Editing a minibinder against the arginine repressor

The target is the arginine repressor from Propionibacteriaceae.

Target sequence: MASPTRAGRLATLRQLLAEARYTSQGELIDALAEEGIVVSQPTLSKDLLELGAVRQRAVGGALVYAEALEAGESAALEKLARLCAELLQSIRHAGTQILVRTPPGAAQYFASYLDLAGLPGVLGTIAGDDTVLVIATDNEAANRTVGCISEMTKSGRPAVREDS

Starting binder sequence: SEVTEKEIDEIAEKVEKKLEKLYPGLSEEDAEKVMFKIILKYKGNPERAYEFLKALLEAIDEGKDDPEFLKALLKVFDKYLKNFDNQ

Folding the sequences together gives this model.
């Protein structure tokens, strides 16, 4: 039984925020506890700040906790670059499939920033505990993505620049 | 053209059926839970959810005879499927 990591906690919190139905930090604390993660309110507050969470209106008009949409692709790329340097253990691809390995508990956190960074040719990810499967649009896009991630792992800085 | 929730549910069901065949110990309920979490990731962008699920379905078909892919895919689901690693 592995202890929850901060990365694992943040990944779970991101999943809860994506549900767009929690109106208070107390509800989030309870939901995390249902996932086996016990946090104090000060820790949750820091986690929400780290994720850039905001209150926004849900379909029913209630304000719910959610991540800000599209506000931070550049910031997400900067964060992804640091996470590559900190968390990437291995990366390879076969065809359109990219396999990324991370420390236990970190995969969903890493994948969240991979999704938010908006890398060209990446359709999306699914992640477990220490493994991320990344799906690219084609083999060339997969190869470029592996190269980009490998470069960010070495530098800790964004590797992809687009003028448009 | 716009992708409906019904179309997303239909592609997700195809992925579920493939997973159940690849992993006989995977319950129908667990497969549905995984698909629900994937779809939730793309809340607000149904076209992206559909494209991802379609690409995932194709990747599963291409990789179904690749032991490294199958092991990696199982590891991805392991967090949600605690008892799945037994078979």

All structures and outcomes described here are computed predictions, and none has been confirmed by experiment.

1. K37D/F52Y scores far below the starting design, and the variant cannot be placed reliably on the target. Binder Lys37 has no steady contact to lose, but Phe52, on helix 3, rests against target strand residues Gly124, Thr125, Ile126 and Ile135. Tyrosine adds a hydroxyl that may be costly to bury on this largely nonpolar surface, although the accompanying charge reversal could also contribute.

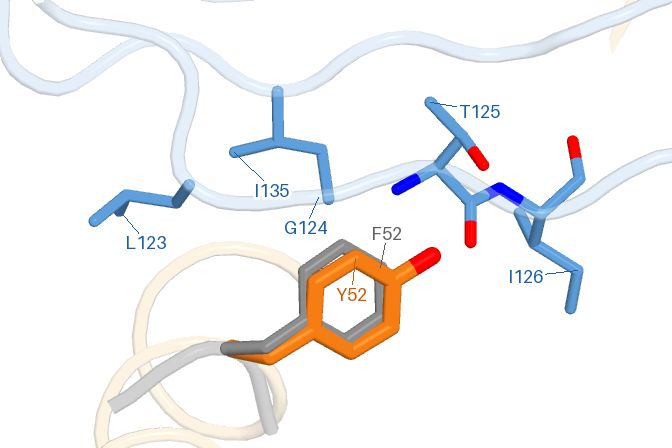
F52Y beside target Leu123, Gly124, Thr125, Ile126 and Ile135, with the old side chain gray, the new one orange and target residues blue. The close-ups each come from a single predicted structure, whose polar contacts are dashed; the text counts only contacts that most of the models share.

2. With K41E/L56A/A59S, predicted binding is much weaker, and no dependable pose emerges. In the starting design, Lys41 on helix 2 forms a salt bridge with target Asp115 and hydrogen bonds to the backbone and side chain of target Thr125. Glutamate would face a like charge and could not donate those bonds. The other edits shorten binder Leu56, which grazes target Leu133, and add polarity at Ala59, which lies against target Gln97.

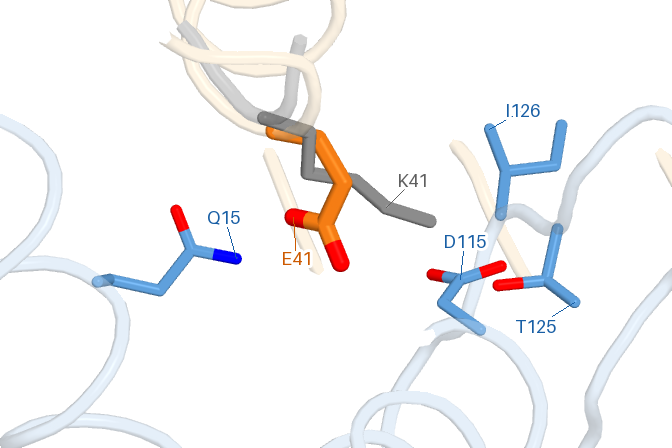
K41E laid onto the earlier pose, near target Asp115, Thr125 and Ile126.

3. L40K/Y42R is predicted to be harmful. Binder Leu40 only brushes target Gln15, and lysine finds no steady partner there. Arg42 replaces the tyrosine's faint contacts with a hydrogen bond to the backbone of target Thr125, but binder Lys41 loses its own bond to that backbone. The neighboring cations may be competing, so the new bond need not be a net gain.

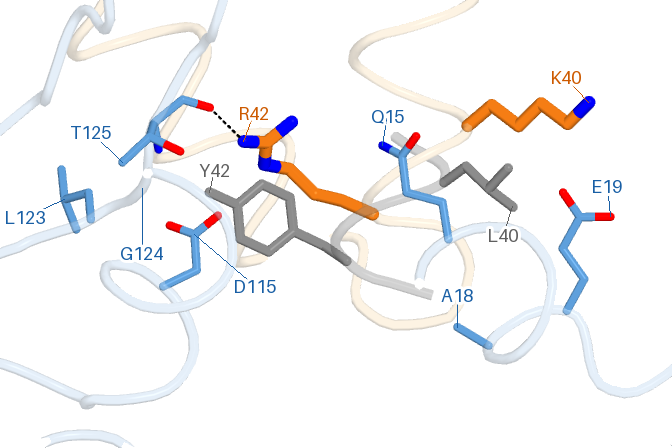
Y42R and L40K, with target residues including Gln15, Asp115 and Thr125.

4. K41R/A72M/F77L scores far below the starting design and leaves the binding geometry uncertain. Arginine keeps the charge of binder Lys41, but its broad, flat tip may fit poorly between target Asp115 and Thr125. On binder helix 4, methionine adds bulk where Ala72 meets target Leu99, and leucine removes the Phe77 ring that skims target Ile126. These effects cannot be separated.

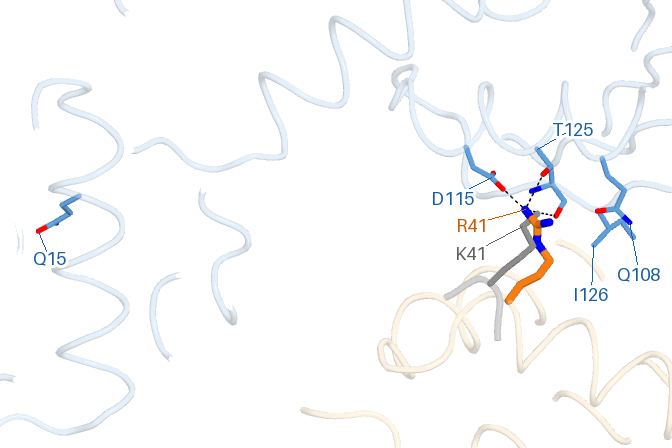
K41R among target Gln15, Gln108, Asp115, Thr125 and Ile126.

5. Predicted binding is much weaker for K41E/A59I, which has no reliable placement. Glutamate again removes the positive partner of target Asp115, while a branched isoleucine may crowd the spot where binder Ala59 meets target Gln97. Both variants containing K41E fare badly, which points toward the charge reversal, though neither tests it alone.

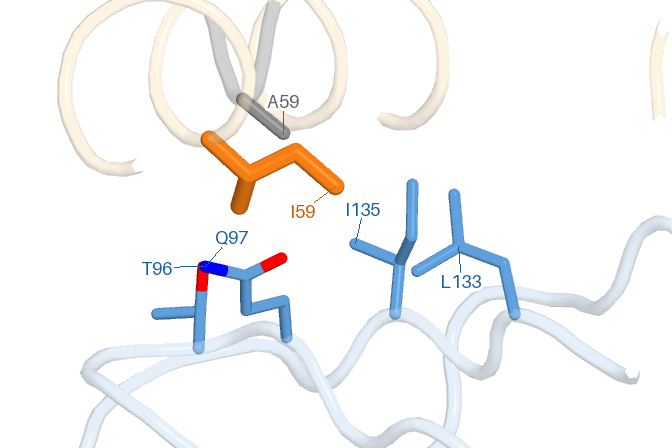
A59I near target Thr96, Gln97, Leu133 and Ile135.

6. I60M/D65N scores above the starting design and becomes the current lead. Neither of these helix 3 positions touches the target steadily, before or after. Elsewhere, binder Tyr42 gains a hydrogen bond to the backbone of target Thr125. A more flexible side chain and the loss of a negative charge might let the binder settle differently, but contacts at the edited sites do not explain the gain.

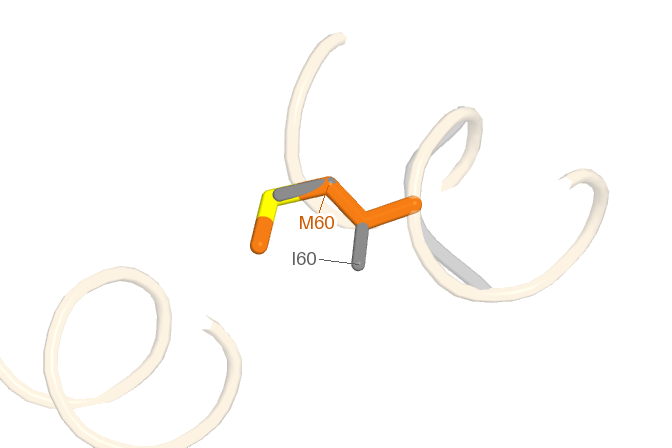
I60M, with the old binder laid onto the new pose and no target residue close enough to draw.

7. Y42D/R48H is predicted to be very harmful to the current lead, and the complex is no longer modelled with confidence. In the lead, binder Tyr42 and Arg48 hydrogen bond to the target backbone at Thr125 and Leu123, respectively. Both replacements are shorter, and aspartate normally cannot donate a side-chain hydrogen bond, so these links to the strand are probably hard to keep.

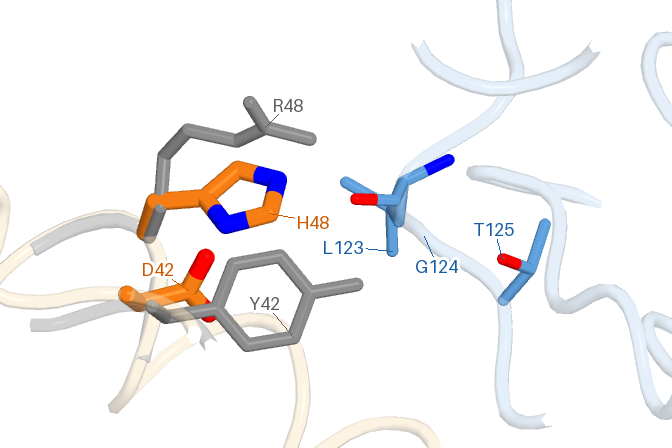
R48H and Y42D laid onto the earlier pose, beside target Leu123, Gly124 and Thr125.

8. F36M/E51L/L73I scores below the current lead. Binder Leu51 sits more firmly on target Leu123 than the glutamate does, position 73 keeps only a glancing contact with target Leu133, and position 36 has no steady contact either way. These contacts do not account for the decline. Removing the Phe36 ring might disturb the binder's own packing.

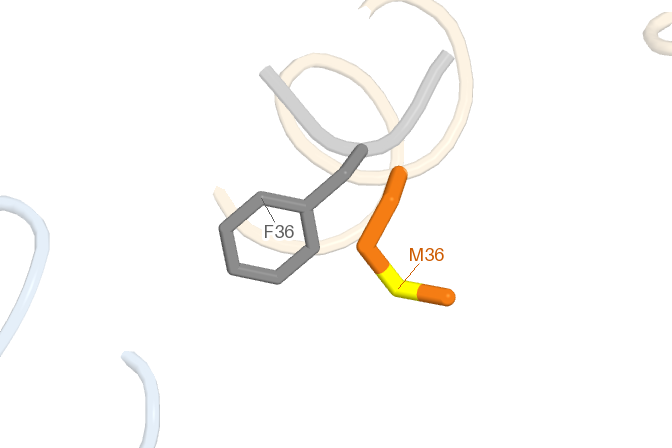
F36M, with the old binder laid onto the new pose and no target residue within drawing range.

9. For E68F/V76N, predicted binding is far weaker than for the lead, with no trustworthy pose. Phenylalanine cannot maintain the salt bridge between binder Glu68 and target Arg92. Binder Val76 nestles against target Ile126, Ala127 and Thr131, where asparagine would bring a polar amide into a mostly nonpolar contact. Either mismatch could be responsible.

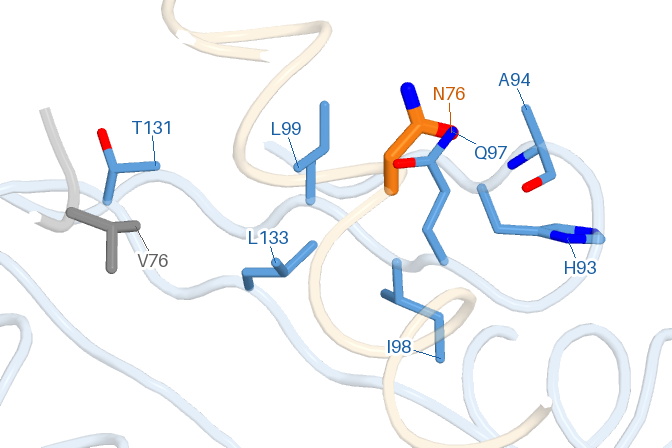
V76N laid onto the earlier pose, with target residues including Gln97, Leu99, Thr131 and Leu133.

10. E28A/F69R scores far below the current lead, and its position on the target is unresolved. Binder Glu28 has no steady target partner, whereas Phe69 lies against target Gln97 and Leu133. That makes F69R the likelier cause, since it trades a broad hydrophobic ring for a charge that is costly to remove from water.

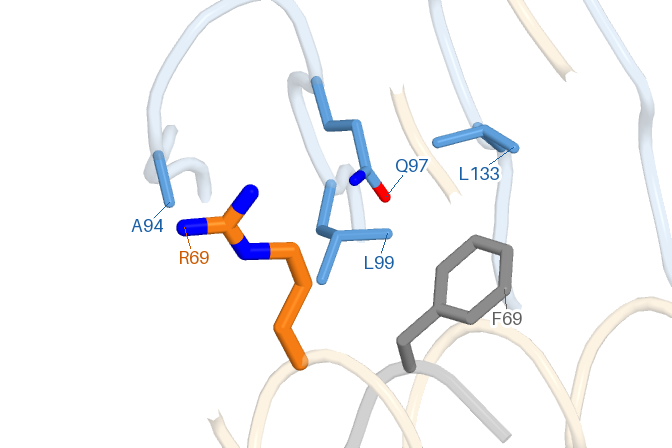
F69R beside target Ala94, Gln97, Leu99 and Leu133.

11. I38T/K75R is predicted to be harmful. Binder position 38 grazes target Ile126 with either side chain. Arg75 keeps the lysine's salt bridge to target Asp130 and adds packing against target Arg101 and Thr131, but Arg101 remains a nearby like charge. Binder Val76 gains a backbone hydrogen bond with target Gly128, while Tyr42 loses its bond to target Thr125. Repulsion and the lost bond may outweigh the added contacts.

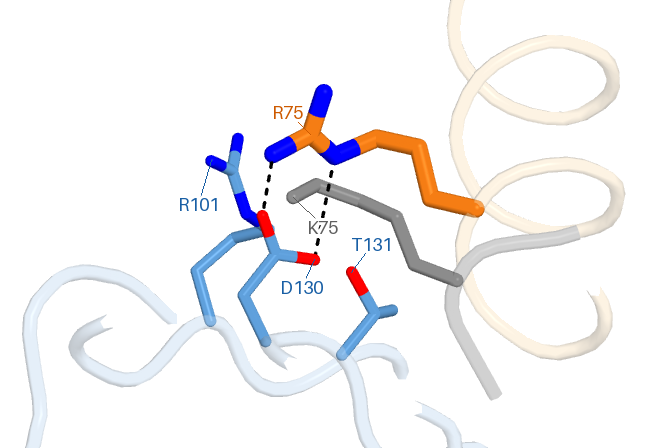
K75R near target Arg101, Asp130 and Thr131, with the old binder laid onto the new pose.

12. K43E/V76Y gives much weaker predicted binding than the lead and no settled pose. Binder Lys43, in a loop, only skims target Ala18. Val76 is more closely engaged, and tyrosine may be too large for its space against target Ile126, Ala127 and Thr131. Together with variant 9, this suggests a preference for a compact nonpolar residue, though both variants carry another edit.

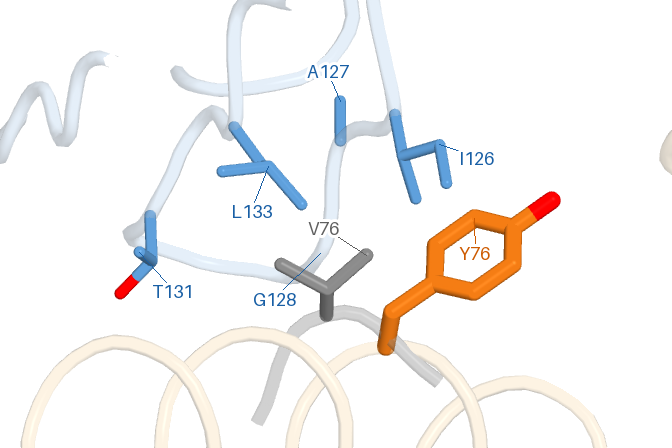
V76Y with target Ile126, Ala127, Gly128, Thr131 and Leu133.

13. R48M/A55L scores far below the current lead and cannot be positioned with confidence. Methionine preserves much of the length of binder Arg48 but cannot donate its hydrogen bond to the backbone of target Leu123. Binder Ala55 lightly touches target Leu123 and Ile135. Leucine could fill a gap there, but if space is tight it would push helix 3 away from the target.

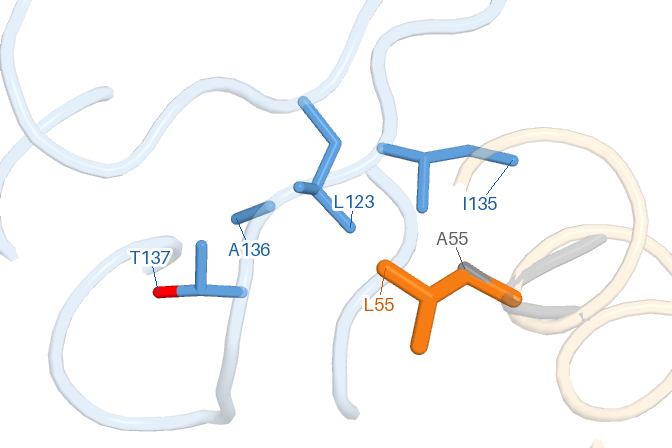
A55L laid onto the earlier pose, near target Leu123, Ile135, Ala136 and Thr137.

14. K41R/Y42N/E68K is predicted to be very harmful, leaving the arrangement of the complex in doubt. Arginine reshapes the group that binder Lys41 offers to target Asp115 and Thr125. Asparagine may not reach the Thr125 backbone as binder Tyr42 does, and lysine at 68 would repel target Arg92 where glutamate attracts it. Each edit disturbs a polar link, so none can be singled out.

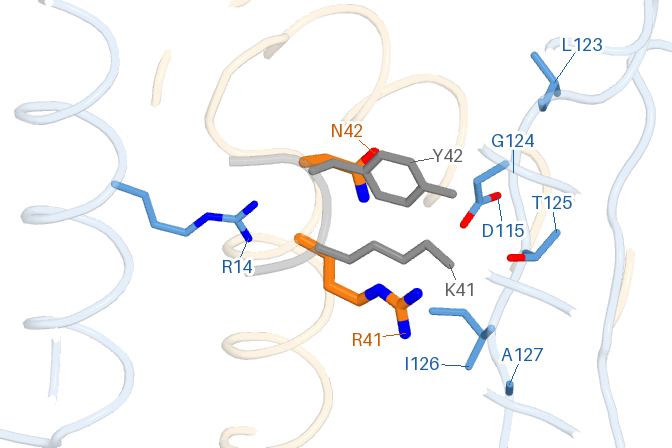
K41R and Y42N laid onto the earlier pose, with target residues including Asp115, Leu123 and Thr125.

15. Predicted binding is stronger with A59G/F84H, which becomes the current lead and retains I60M/D65N. Binder Ala59 rests against target Gln97, whereas Gly59 hydrogen bonds to it through the backbone, perhaps because losing the methyl group allows a closer approach. His84 brushes target Gln108, where phenylalanine has no steady contact. The whole pose also shifts toward contacts with target Leu123: binder Arg48 and Glu51 now pack against it, and Tyr42 bonds to its backbone instead of that of Thr125. Binder Val76 loses its packing against target Ala127. The benefit may come from this resettling, driven by either edit or both.

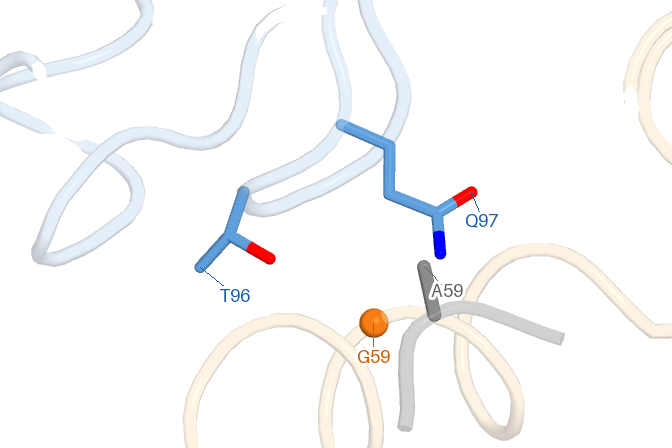
A59G beside target Thr96 and Gln97.

16. D66N/N83K scores below the current lead. In the shifted pose, binder Asp66 forms a salt bridge with target Arg92, while Asn83 lies against target Gln108 and hydrogen bonds to the backbone of target Ala127. Neutral Asn66 merely grazes target Ala94, and Lys83 finds no steady partner. A backbone hydrogen bond from binder Ala55 to target Thr96 also disappears. These uncompensated polar losses plausibly explain the decline.

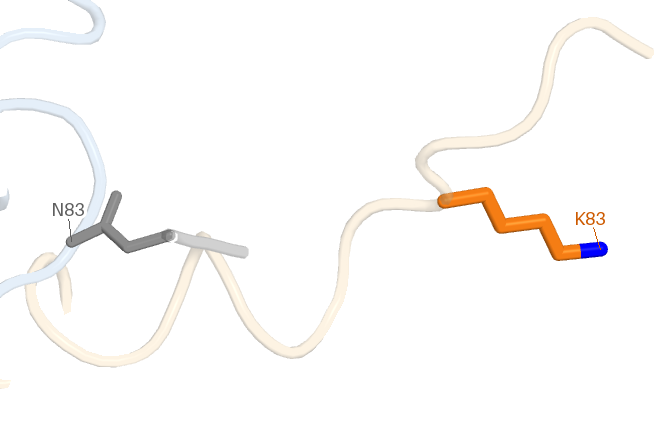
N83K, with the old binder laid onto the new pose and no target residue near enough to show.

17. With E51V/E62L, predicted binding is much weaker and no reliable complex results. In the lead, binder Glu51 lies against target Leu123 and Glu62 against target Gly95. Nonpolar replacements might seem suited to such packing, and the contacts give no clear explanation. Valine's low helix propensity or the loss of negative charge could unsettle helix 3.

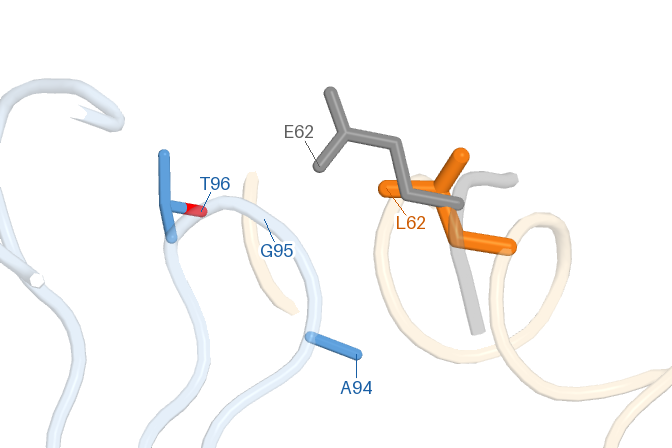
E62L near target Ala94, Gly95 and Thr96.

18. A72E/L73I/F77V is predicted to be helpful and becomes the current lead. Binder Glu72 keeps the alanine's contact with target Leu99 and adds a salt bridge to target Arg101, using both its carbon stem and its charged tip. Ile73 packs against target Gln97 as well as Leu133, the leucine's partner, while the smaller Val77 keeps only a light touch on target Ile126. Binder Val76 regains target Ala127, and the Ala55 backbone bond moves from target Thr96 to Gln97. Binder Ile38 loses its packing against target Ile126, and Tyr42 its bond to target Leu123. The salt bridge is an appealing explanation, but it is not tested alone. L73I also appears in the lower-scoring variant 8, so its own effect is unclear.

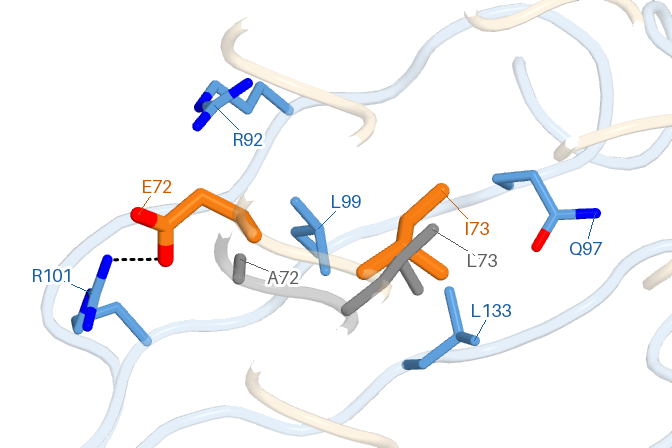
L73I and A72E with target Arg92, Gln97, Leu99, Arg101 and Leu133.

Variant 18 is the best design overall. It carries A59G/I60M/D65N/A72E/L73I/F77V/F84H, scores far above the starting design and has a confidently predicted interface.

Final binder sequence: SEVTEKEIDEIAEKVEKKLEKLYPGLSEEDAEKVMFKIILKYKGNPERAYEFLKALLEGMDEGKNDPEFLKEILKVVDKYLKNHDNQ

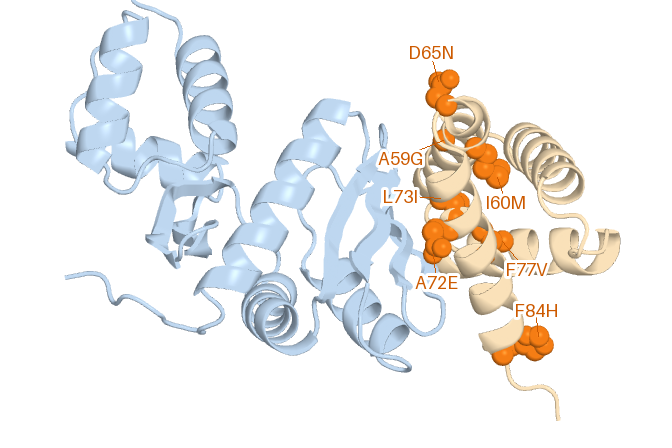
The whole final complex, with the target pale blue, the binder pale orange and side chains that differ from the start as orange spheres.

The predictions favor a binder that covers the target's strands with closely fitted nonpolar side chains. Binder Phe52 spans target Leu123 through Ile126 and Ile135, while Phe69 covers target Arg92 through Ala94, Gln97 and Leu99. Binder Leu56, Ile73, a compact Val76 and Tyr80 extend the packing over target Ile135, Leu133 and Ile126. Small residues appear to suit binder positions 55 and 59, where the backbone can approach target Gln97.

Around this packing, the favored design matches the target's polar groups. It has lysine at 41 for target Asp115 and Thr125, arginine at 48 for the backbone of target Leu123, glutamate at 72 for target Arg101, and asparagine at 83 for target Gln108.

The predictions argue against replacing binder Lys41, even with arginine, or giving up the long hydrogen bond donor at 48. They also disfavor variants that add polarity at 52, 69 or 76, add bulk at 55, 59 or 76, or replace the glutamates at 51, 62 or 68. Because every variant combines edits, these preferences for individual positions remain inferences.